Substitutions in a nanobody against an HxlR-type helix-turn-helix protein

The starting design was a 118-residue nanobody (VHH) that sat against helices and the C-terminal tail of an HTH hxlR-type domain-containing protein from Bacilli. All structures and changes in binding were computed, and none was checked by measurement.

Starting nanobody: EVQLVESGGGLVQPGGSLTLSCAASGSFSSPDRMAWYRQAPGKKRELVAGITIFGKTRYMDSVKGRFTISRDNAKNSVYLQMNSLRAEDTAVYYCAARLFGGGEFAYWGQGTLVTVSS

Target: MTRKIYNCENGCAVESTLQIISGRWKSVILYHLMFDGELRYNELQKFIPGITRRMVSLQLKDLETDGLIYRKVVQEKPLQVVYGMTNYGNSLKNIIELLYHWGEDFNHKNAGKLEEESLTGY

In silico complex, binder last:
Amino acid sequence: MTRKIYNCENGCAVESTLQIISGRWKSVILYHLMFDGELRYNELQKFIPGITRRMVSLQLKDLETDGLIYRKVVQEKPLQVVYGMTNYGNSLKNIIELLYHWGEDFNHKNAGKLEEESLTGY
Amino acid sequence: EVQLVESGGGLVQPGGSLTLSCAASGSFSSPDRMAWYRQAPGKKRELVAGITIFGKTRYMDSVKGRFTISRDNAKNSVYLQMNSLRAEDTAVYYCAARLFGGGEFAYWGQGTLVTVSS
Repeated sequence: MTRKIYNCENGCAVESTLQIISGRWKSVILYHLMFDGELRYNELQKFIPGITRRMVSLQLKDLETDGLIYRKVVQEKPLQVVYGMTNYGNSLKNIIELLYHWGEDFNHKNAGKLEEESLTGY
Repeated sequence: EVQLVESGGGLVQPGGSLTLSCAASGSFSSPDRMAWYRQAPGKKRELVAGITIFGKTRYMDSVKGRFTISRDNAKNSVYLQMNSLRAEDTAVYYCAARLFGGGEFAYWGQGTLVTVSS
């Protein structure tokens, strides 16, 4: 057999990407850090209605561990921390862009056509 | 919330050019889409051009090749370069914005008048 299929032991490339960015909120967090710059914890929580404090912390820790975002102390008293994109994390921008456009097209088709394309810019 | 302020409208001769600008403020989230609409007297408001936060553009057919939409994400601003203007381009031009997760444009400027006349 000449076709090589990576198994989970060695990390399938598509699976590796999904493991890094999948989860209910990781891609949304990355989106906002890419376009809104450095954000504080409370600002990120505000962008994702219904996310708990624990879940924001877990998502941020995973993203930091994977080297996609950094955590920076900008003031110690009182403690203020921001999160931002690393250069490595920004390399995902094209992937996030493709996900954004595919998801928008999917939503448009599945929700029926919006009242008119002119109101959404389509 | 997001507030939109347009500028750059005015009187111009046929064949002339104008640049419209719109700045979004009052929000720390960048709009995922911005657009220009126009409304001439007695007509329905129509989409002129739209642009996503990633820079993908769309134009109505009658302005393709003459108008160019662009945005500056760092300034949350959108621009419309209008060249080769014609009398039928006379309208009030509105800036519109959508935040991430919205379905339709929720934020609109008050408009800027563009008059193309000899």

Residues are numbered sequentially along each chain, not by an antibody scheme. CDR1 reached target F35, D36 and F47 on one side and Y100 and E104 on the other. CDR2 and CDR3 set hydrophobic side chains against target Y31 and its surroundings, while binder Y37, L47 and F105 met the tail.

1. The first mutant combined I53V and R58E in CDR2, where I53 had rested against target Y31 and F35, and R58 against target Y122. Modeling suggested that the pair loosened binding relative to the parent sequence (the best design so far), which was retained. No reliable pose emerged. A smaller hydrophobic side chain or a reversed charge near an acidic surface could have been responsible.

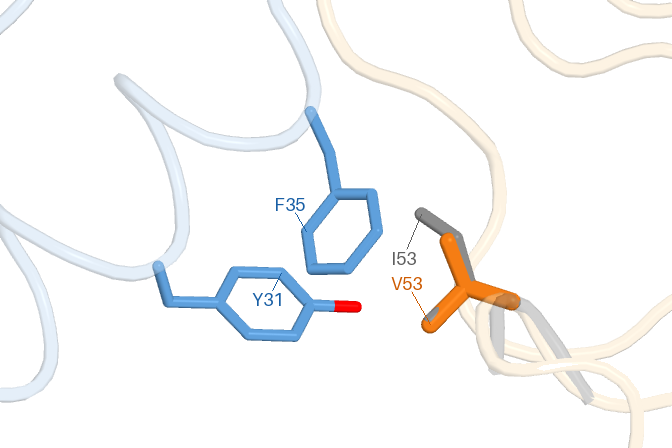
I53V overlaid on the parent pose, with the old side chain gray, the new one orange, and target Y31 and F35 blue. Dashes in these pictures mark polar contacts in a single prediction; only those that persist from model to model count as bonds in the text.

2. R33V was paired with F54K. R33 had hydrogen-bonded to target Y100, formed a salt bridge with E104 and touched Y122, while F54 lay among target Y31, F35, K93, I96, E97, Y100 and H101. The mutant was predicted to bind far less strongly than the parent sequence and could not be placed with confidence. Burying a charge in an aromatic ring's place was probably costly, though losing the arginine may also have mattered.

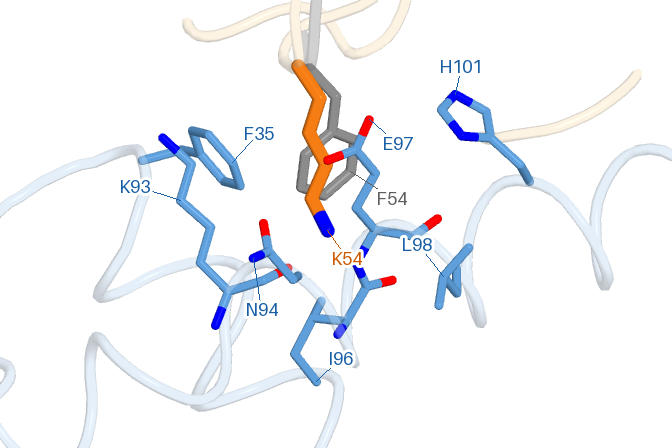
F54K overlaid on the parent pose, near target F35, K93, I96, E97 and H101.

3. F105Y added a hydroxyl to a CDR3 ring that lay against target L119 and T120. With this substitution, the complex was expected to be about as stable as before, and the parent sequence stayed. The tyrosine touched only L119, and its hydroxyl apparently found no partner.

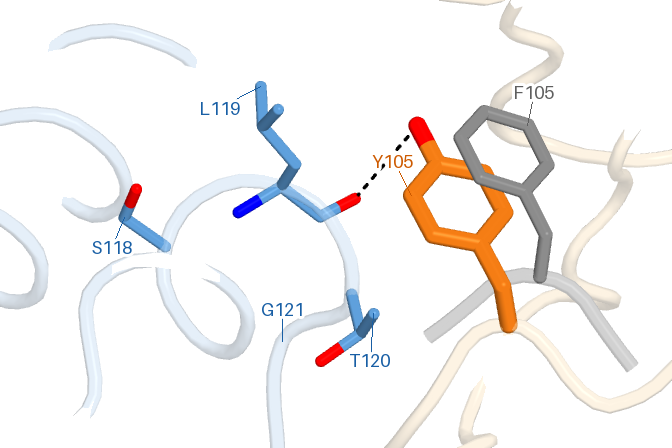
F105Y beside target S118, L119, T120 and G121.

4. F105L replaced the same ring, next to target L119 and T120, with a smaller aliphatic group. Against the parent sequence, it roughly tied on predicted binding and was not kept. The leucine made no lasting target contact, binder L47 picked up target Y122, and binder R98 lost its hydrogen bond to target Y100. The ring's packing seemed to contribute little.

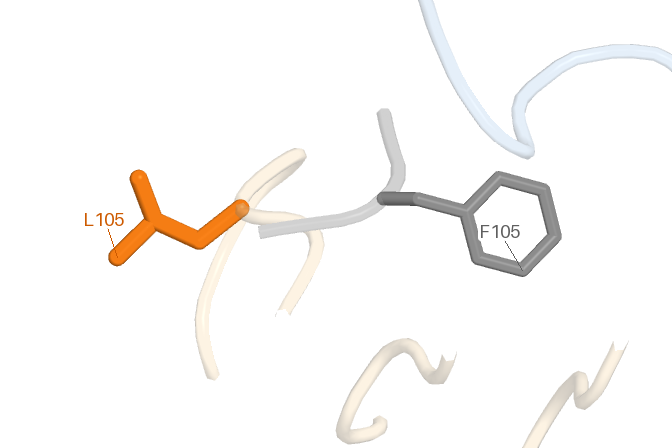
F105L with the parent overlaid on the mutant pose, and no target residue near enough to draw.

5. R98Y and F105M changed CDR3, where R98 had bonded to target Y100 and paired with target E104, and F105 had touched target L119 and T120. Together they were a large setback for computed binding, leaving no dependable pose. Since position 105 had tolerated other side chains, loss of the arginine's salt bridge was the likelier cause.

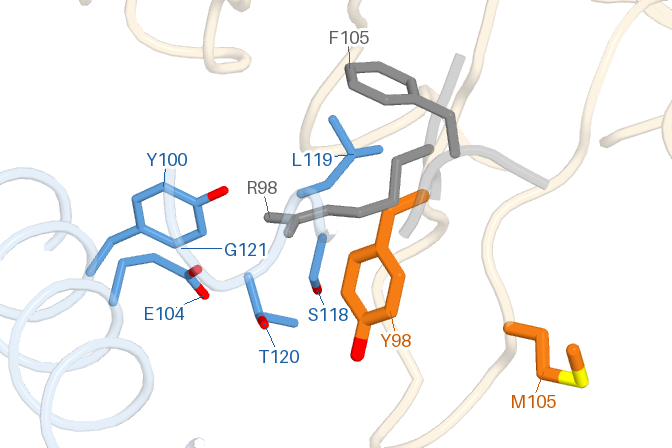
R98Y and F105M with target Y100, E104 and S118 to G121.

6. D32N came with K56Y. D32 had leaned on and hydrogen-bonded to target Y100, close to the like charge of target E104, and K56 had touched target H101. The model suggested that the pair greatly loosened binding relative to the parent sequence, and the pose was uncertain. Any relief of charge repulsion was apparently outweighed, but this mutant could not show by which substitution.

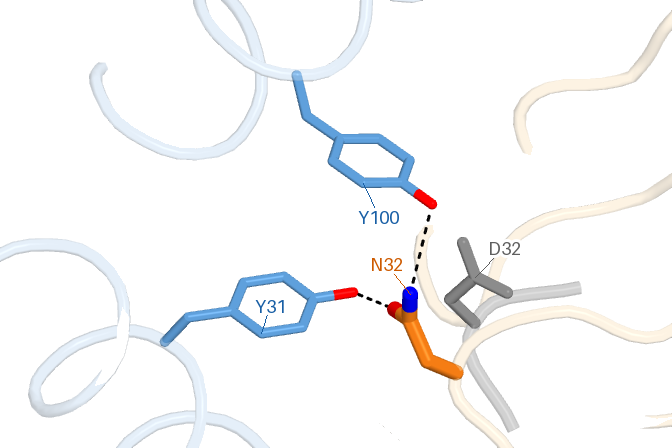
D32N beside target Y31 and Y100.

7. S30G and F105G removed two side chains. S30 had hydrogen-bonded to target D36 and the backbone of F35, while F105 lay on target L119 and T120. The mutant was predicted to bind less strongly than the parent sequence. Its contacts could not be assigned, but glycines may have made the loops more costly to order.

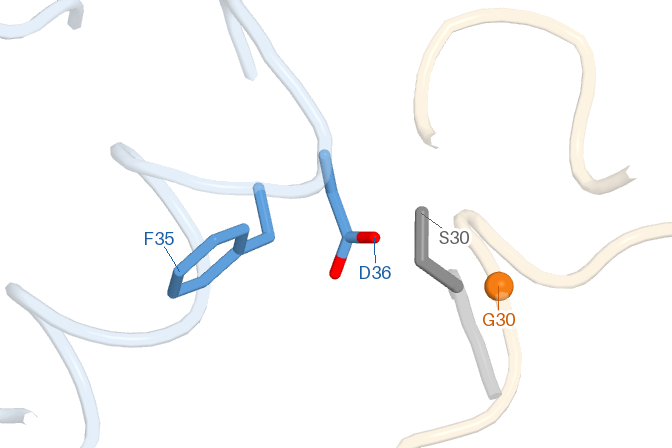
S30G from the double mutant, overlaid on the parent pose near target F35 and D36.

8. S30G was then made alone, removing the serine side chain beside target F35 and D36. With this substitution, the complex was expected to be far less stable than with the parent sequence, and no trustworthy pose resulted. Lost side-chain bulk or a more flexible CDR1 could explain this. The contacts did not explain why it fared worse alone than with F105G.

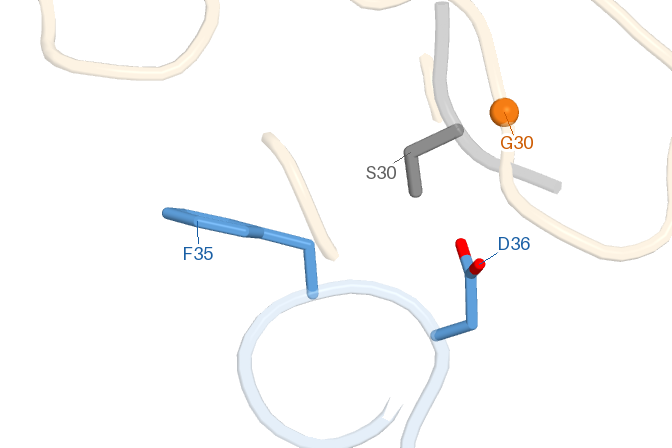
S30G alone, overlaid on the parent pose near target F35 and D36.

9. K56R and R58N altered CDR2 residues that had touched target H101 and Y122, respectively. Against the parent sequence, the pair won on predicted binding and was carried forward. R56 stayed on H101 and added a salt bridge to target D105, while N58 had no consistent contact. Binder T52 gained a hydrogen bond to target H101, and binder S30 lost its bond to target F35. Arginine's longer reach plausibly helped, although neither substitution was tested alone.

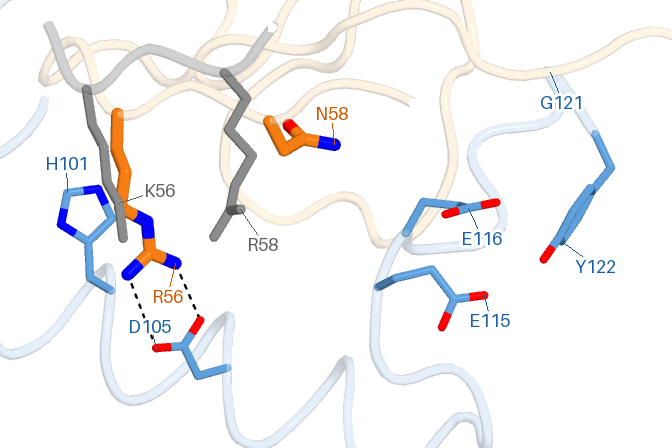
K56R and R58N with target H101, D105, E115, E116, G121 and Y122.

10. D32N alone neutralized the aspartate near target E104, a residue that held target Y100 through packing and both backbone and side-chain hydrogen bonds. Introduced into the new parent sequence, it was a large setback for modeled binding, with no reliable pose. Asparagine is almost the same size, so the carboxylate probably mattered, perhaps as a stronger hydrogen-bond acceptor. This substitution could also have accounted for mutant 6.

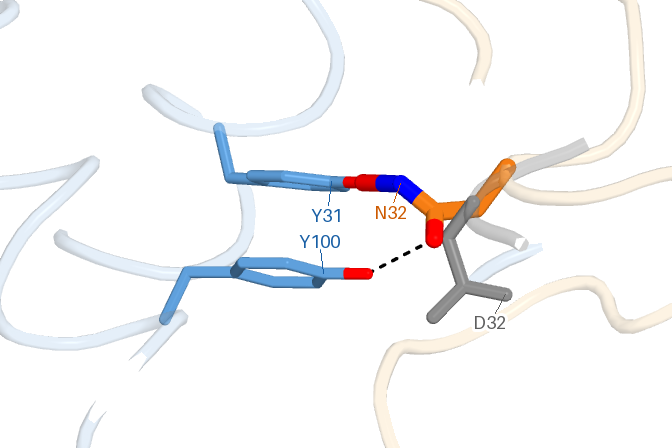
D32N as a single substitution, beside target Y31 and Y100.

11. F28I was combined with T52D. F28 had lain against target E43 and F47, and T52 had touched target Y100 and hydrogen-bonded to H101. The modeled complex suggested that the pair tightened binding, and this mutant became the parent sequence. Both new residues kept the old partners, so the contacts did not explain the gain. Aspartate may have bonded better to the histidine, but the credit could not be divided.

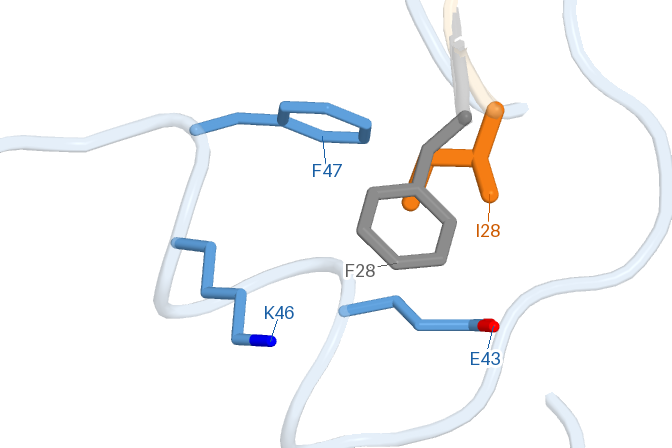
F28I beside target E43, K46 and F47.

12. D52Y and R56Q changed two neighbors of target H101, of which D52 also touched target Y100 and R56 paired with target D105. The mutant was predicted to bind far less strongly than the parent sequence, and its placement was unresolved. Crowding by tyrosine, loss of the salt bridge, or both may have been to blame.

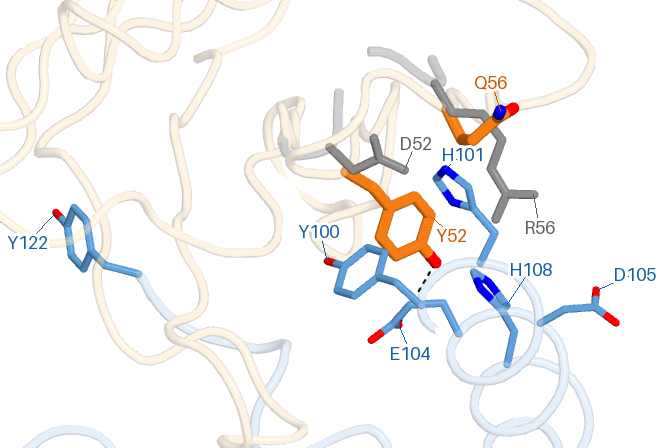
D52Y and R56Q with target Y100, H101, E104, D105, H108 and Y122.

13. S30I replaced the serine that bonded to target D36 through both backbone and hydroxyl. With this substitution, the complex was expected to be more stable, and it joined the parent sequence. I30 kept the backbone bond, and binder F100 gained contact with target Y100. The hydroxyl thus appeared dispensable. A β-branched side chain may have steadied CDR1, which would also fit the poor result with glycine.

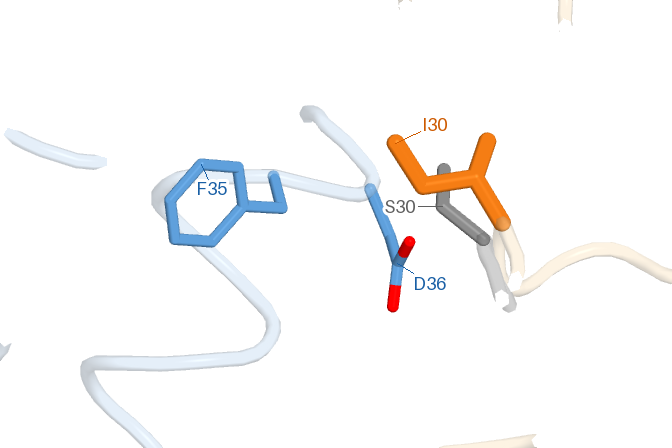
S30I beside target F35 and D36.

14. R33V was paired with D52R. By now R33 bonded to the backbone of target G121 and rested on Y122, while D52 contacted target Y100 and H101. Against the parent sequence, the pair lost heavily on predicted binding and gave no credible pose. A long cation may not have fitted at position 52. Both mutants carrying R33V fared very poorly, but neither isolated it.

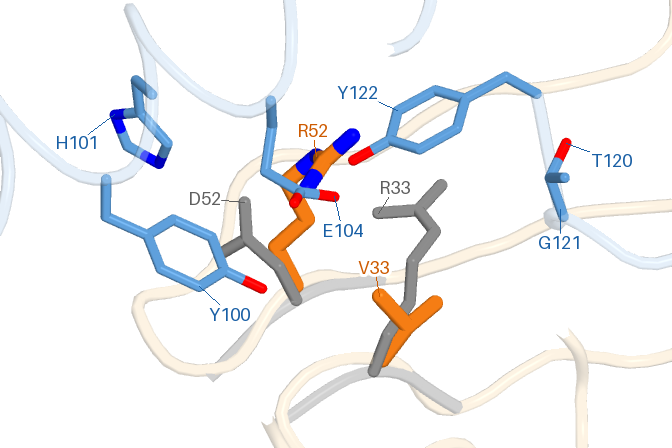
D52R and R33V overlaid on the parent pose, with target Y100, H101, E104 and T120 to Y122.

15. D32I put a hydrophobic side chain where aspartate had packed against and hydrogen-bonded to target Y100. Introduced into the parent sequence, it was a severe setback for computed binding, and the binder could not be placed reliably. As with asparagine, the likely cause was loss of the carboxylate, for which nonpolar bulk did not compensate.

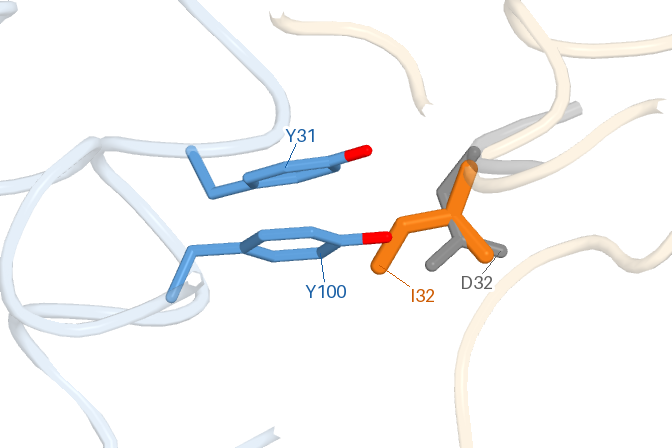
D32I overlaid on the parent pose, near target Y31 and Y100.

16. I53V and R98Y changed the residue lying on target Y31 and F35 and the one paired with target E104. The modeled complex suggested much looser binding than for the parent sequence. V53 kept both neighbors, while Y98 lay along target L119 to G121 and bonded to the backbone there. Target E104 now paired with binder R56 but sat near the like charge of binder D52. Target Y100 lost its contact with binder F100 and its bond to the backbone of binder D32. New tail contacts apparently could not offset these changes at the helix, though I53V may have contributed.

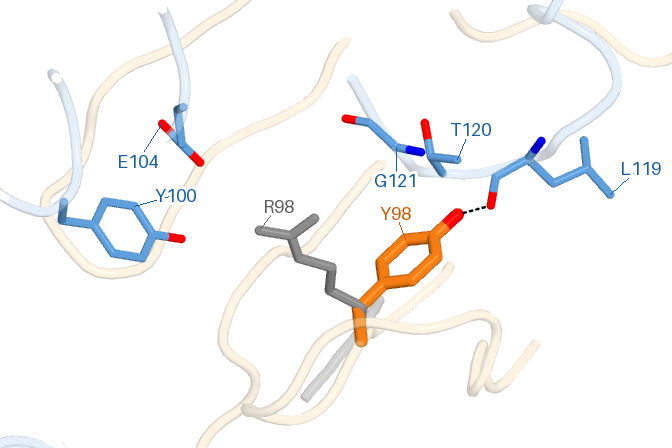
R98Y with target Y100, E104, L119, T120 and G121.

17. F105I replaced a residue that now lay along target L119, T120 and G121 and shared a backbone-to-backbone hydrogen bond with L119. The mutant was predicted to bind about as strongly as the parent sequence and was not kept. I105 retained that bond and touched L119 and G121, while binder R33 and N58 shifted their tail contacts. Again the aromatic ring seemed unnecessary.

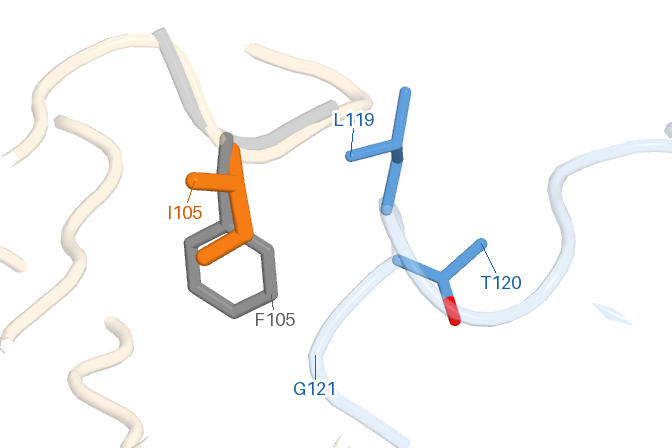
F105I beside target L119, T120 and G121.

The best design was mutant 13, carrying F28I, S30I, T52D, K56R and R58N. It had a confidently modeled interface and was predicted to bind far better than the starting design.

Its sequence: EVQLVESGGGLVQPGGSLTLSCAASGSISIPDRMAWYRQAPGKKRELVAGIDIFGRTNYMDSVKGRFTISRDNAKNSVYLQMNSLRAEDTAVYYCAARLFGGGEFAYWGQGTLVTVSS

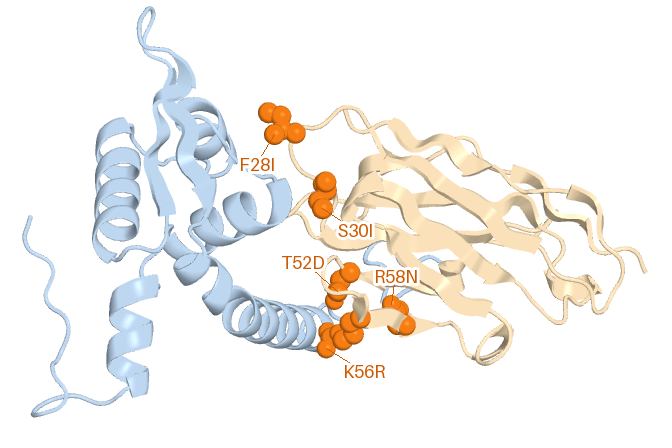
The whole final complex, with the target pale blue, the binder pale orange and side chains that differ from the start as orange spheres.

The predictions favored a binder that surrounded target Y100, H101, E104 and D105 with matched polar groups. Aspartate at binder position 32 had the clearest support, while aspartate at 52 and arginines at 33, 56 and 98 were supported only by paired substitutions. Hydrophobic binder residues I53, F54 and F100 covered the patch around target Y31 and F35, although F100 was never varied. Position 30 did best with isoleucine, its backbone still bonded to target D36, and position 105 accepted phenylalanine, tyrosine, leucine or isoleucine. The predictions argued against glycine at 30 and against removing the carboxylate at 32. Less directly, they disfavored large side chains at 52, lysine at 54, valine at 33 or 53, and trading the salt bridge at 98 for contacts with the tail.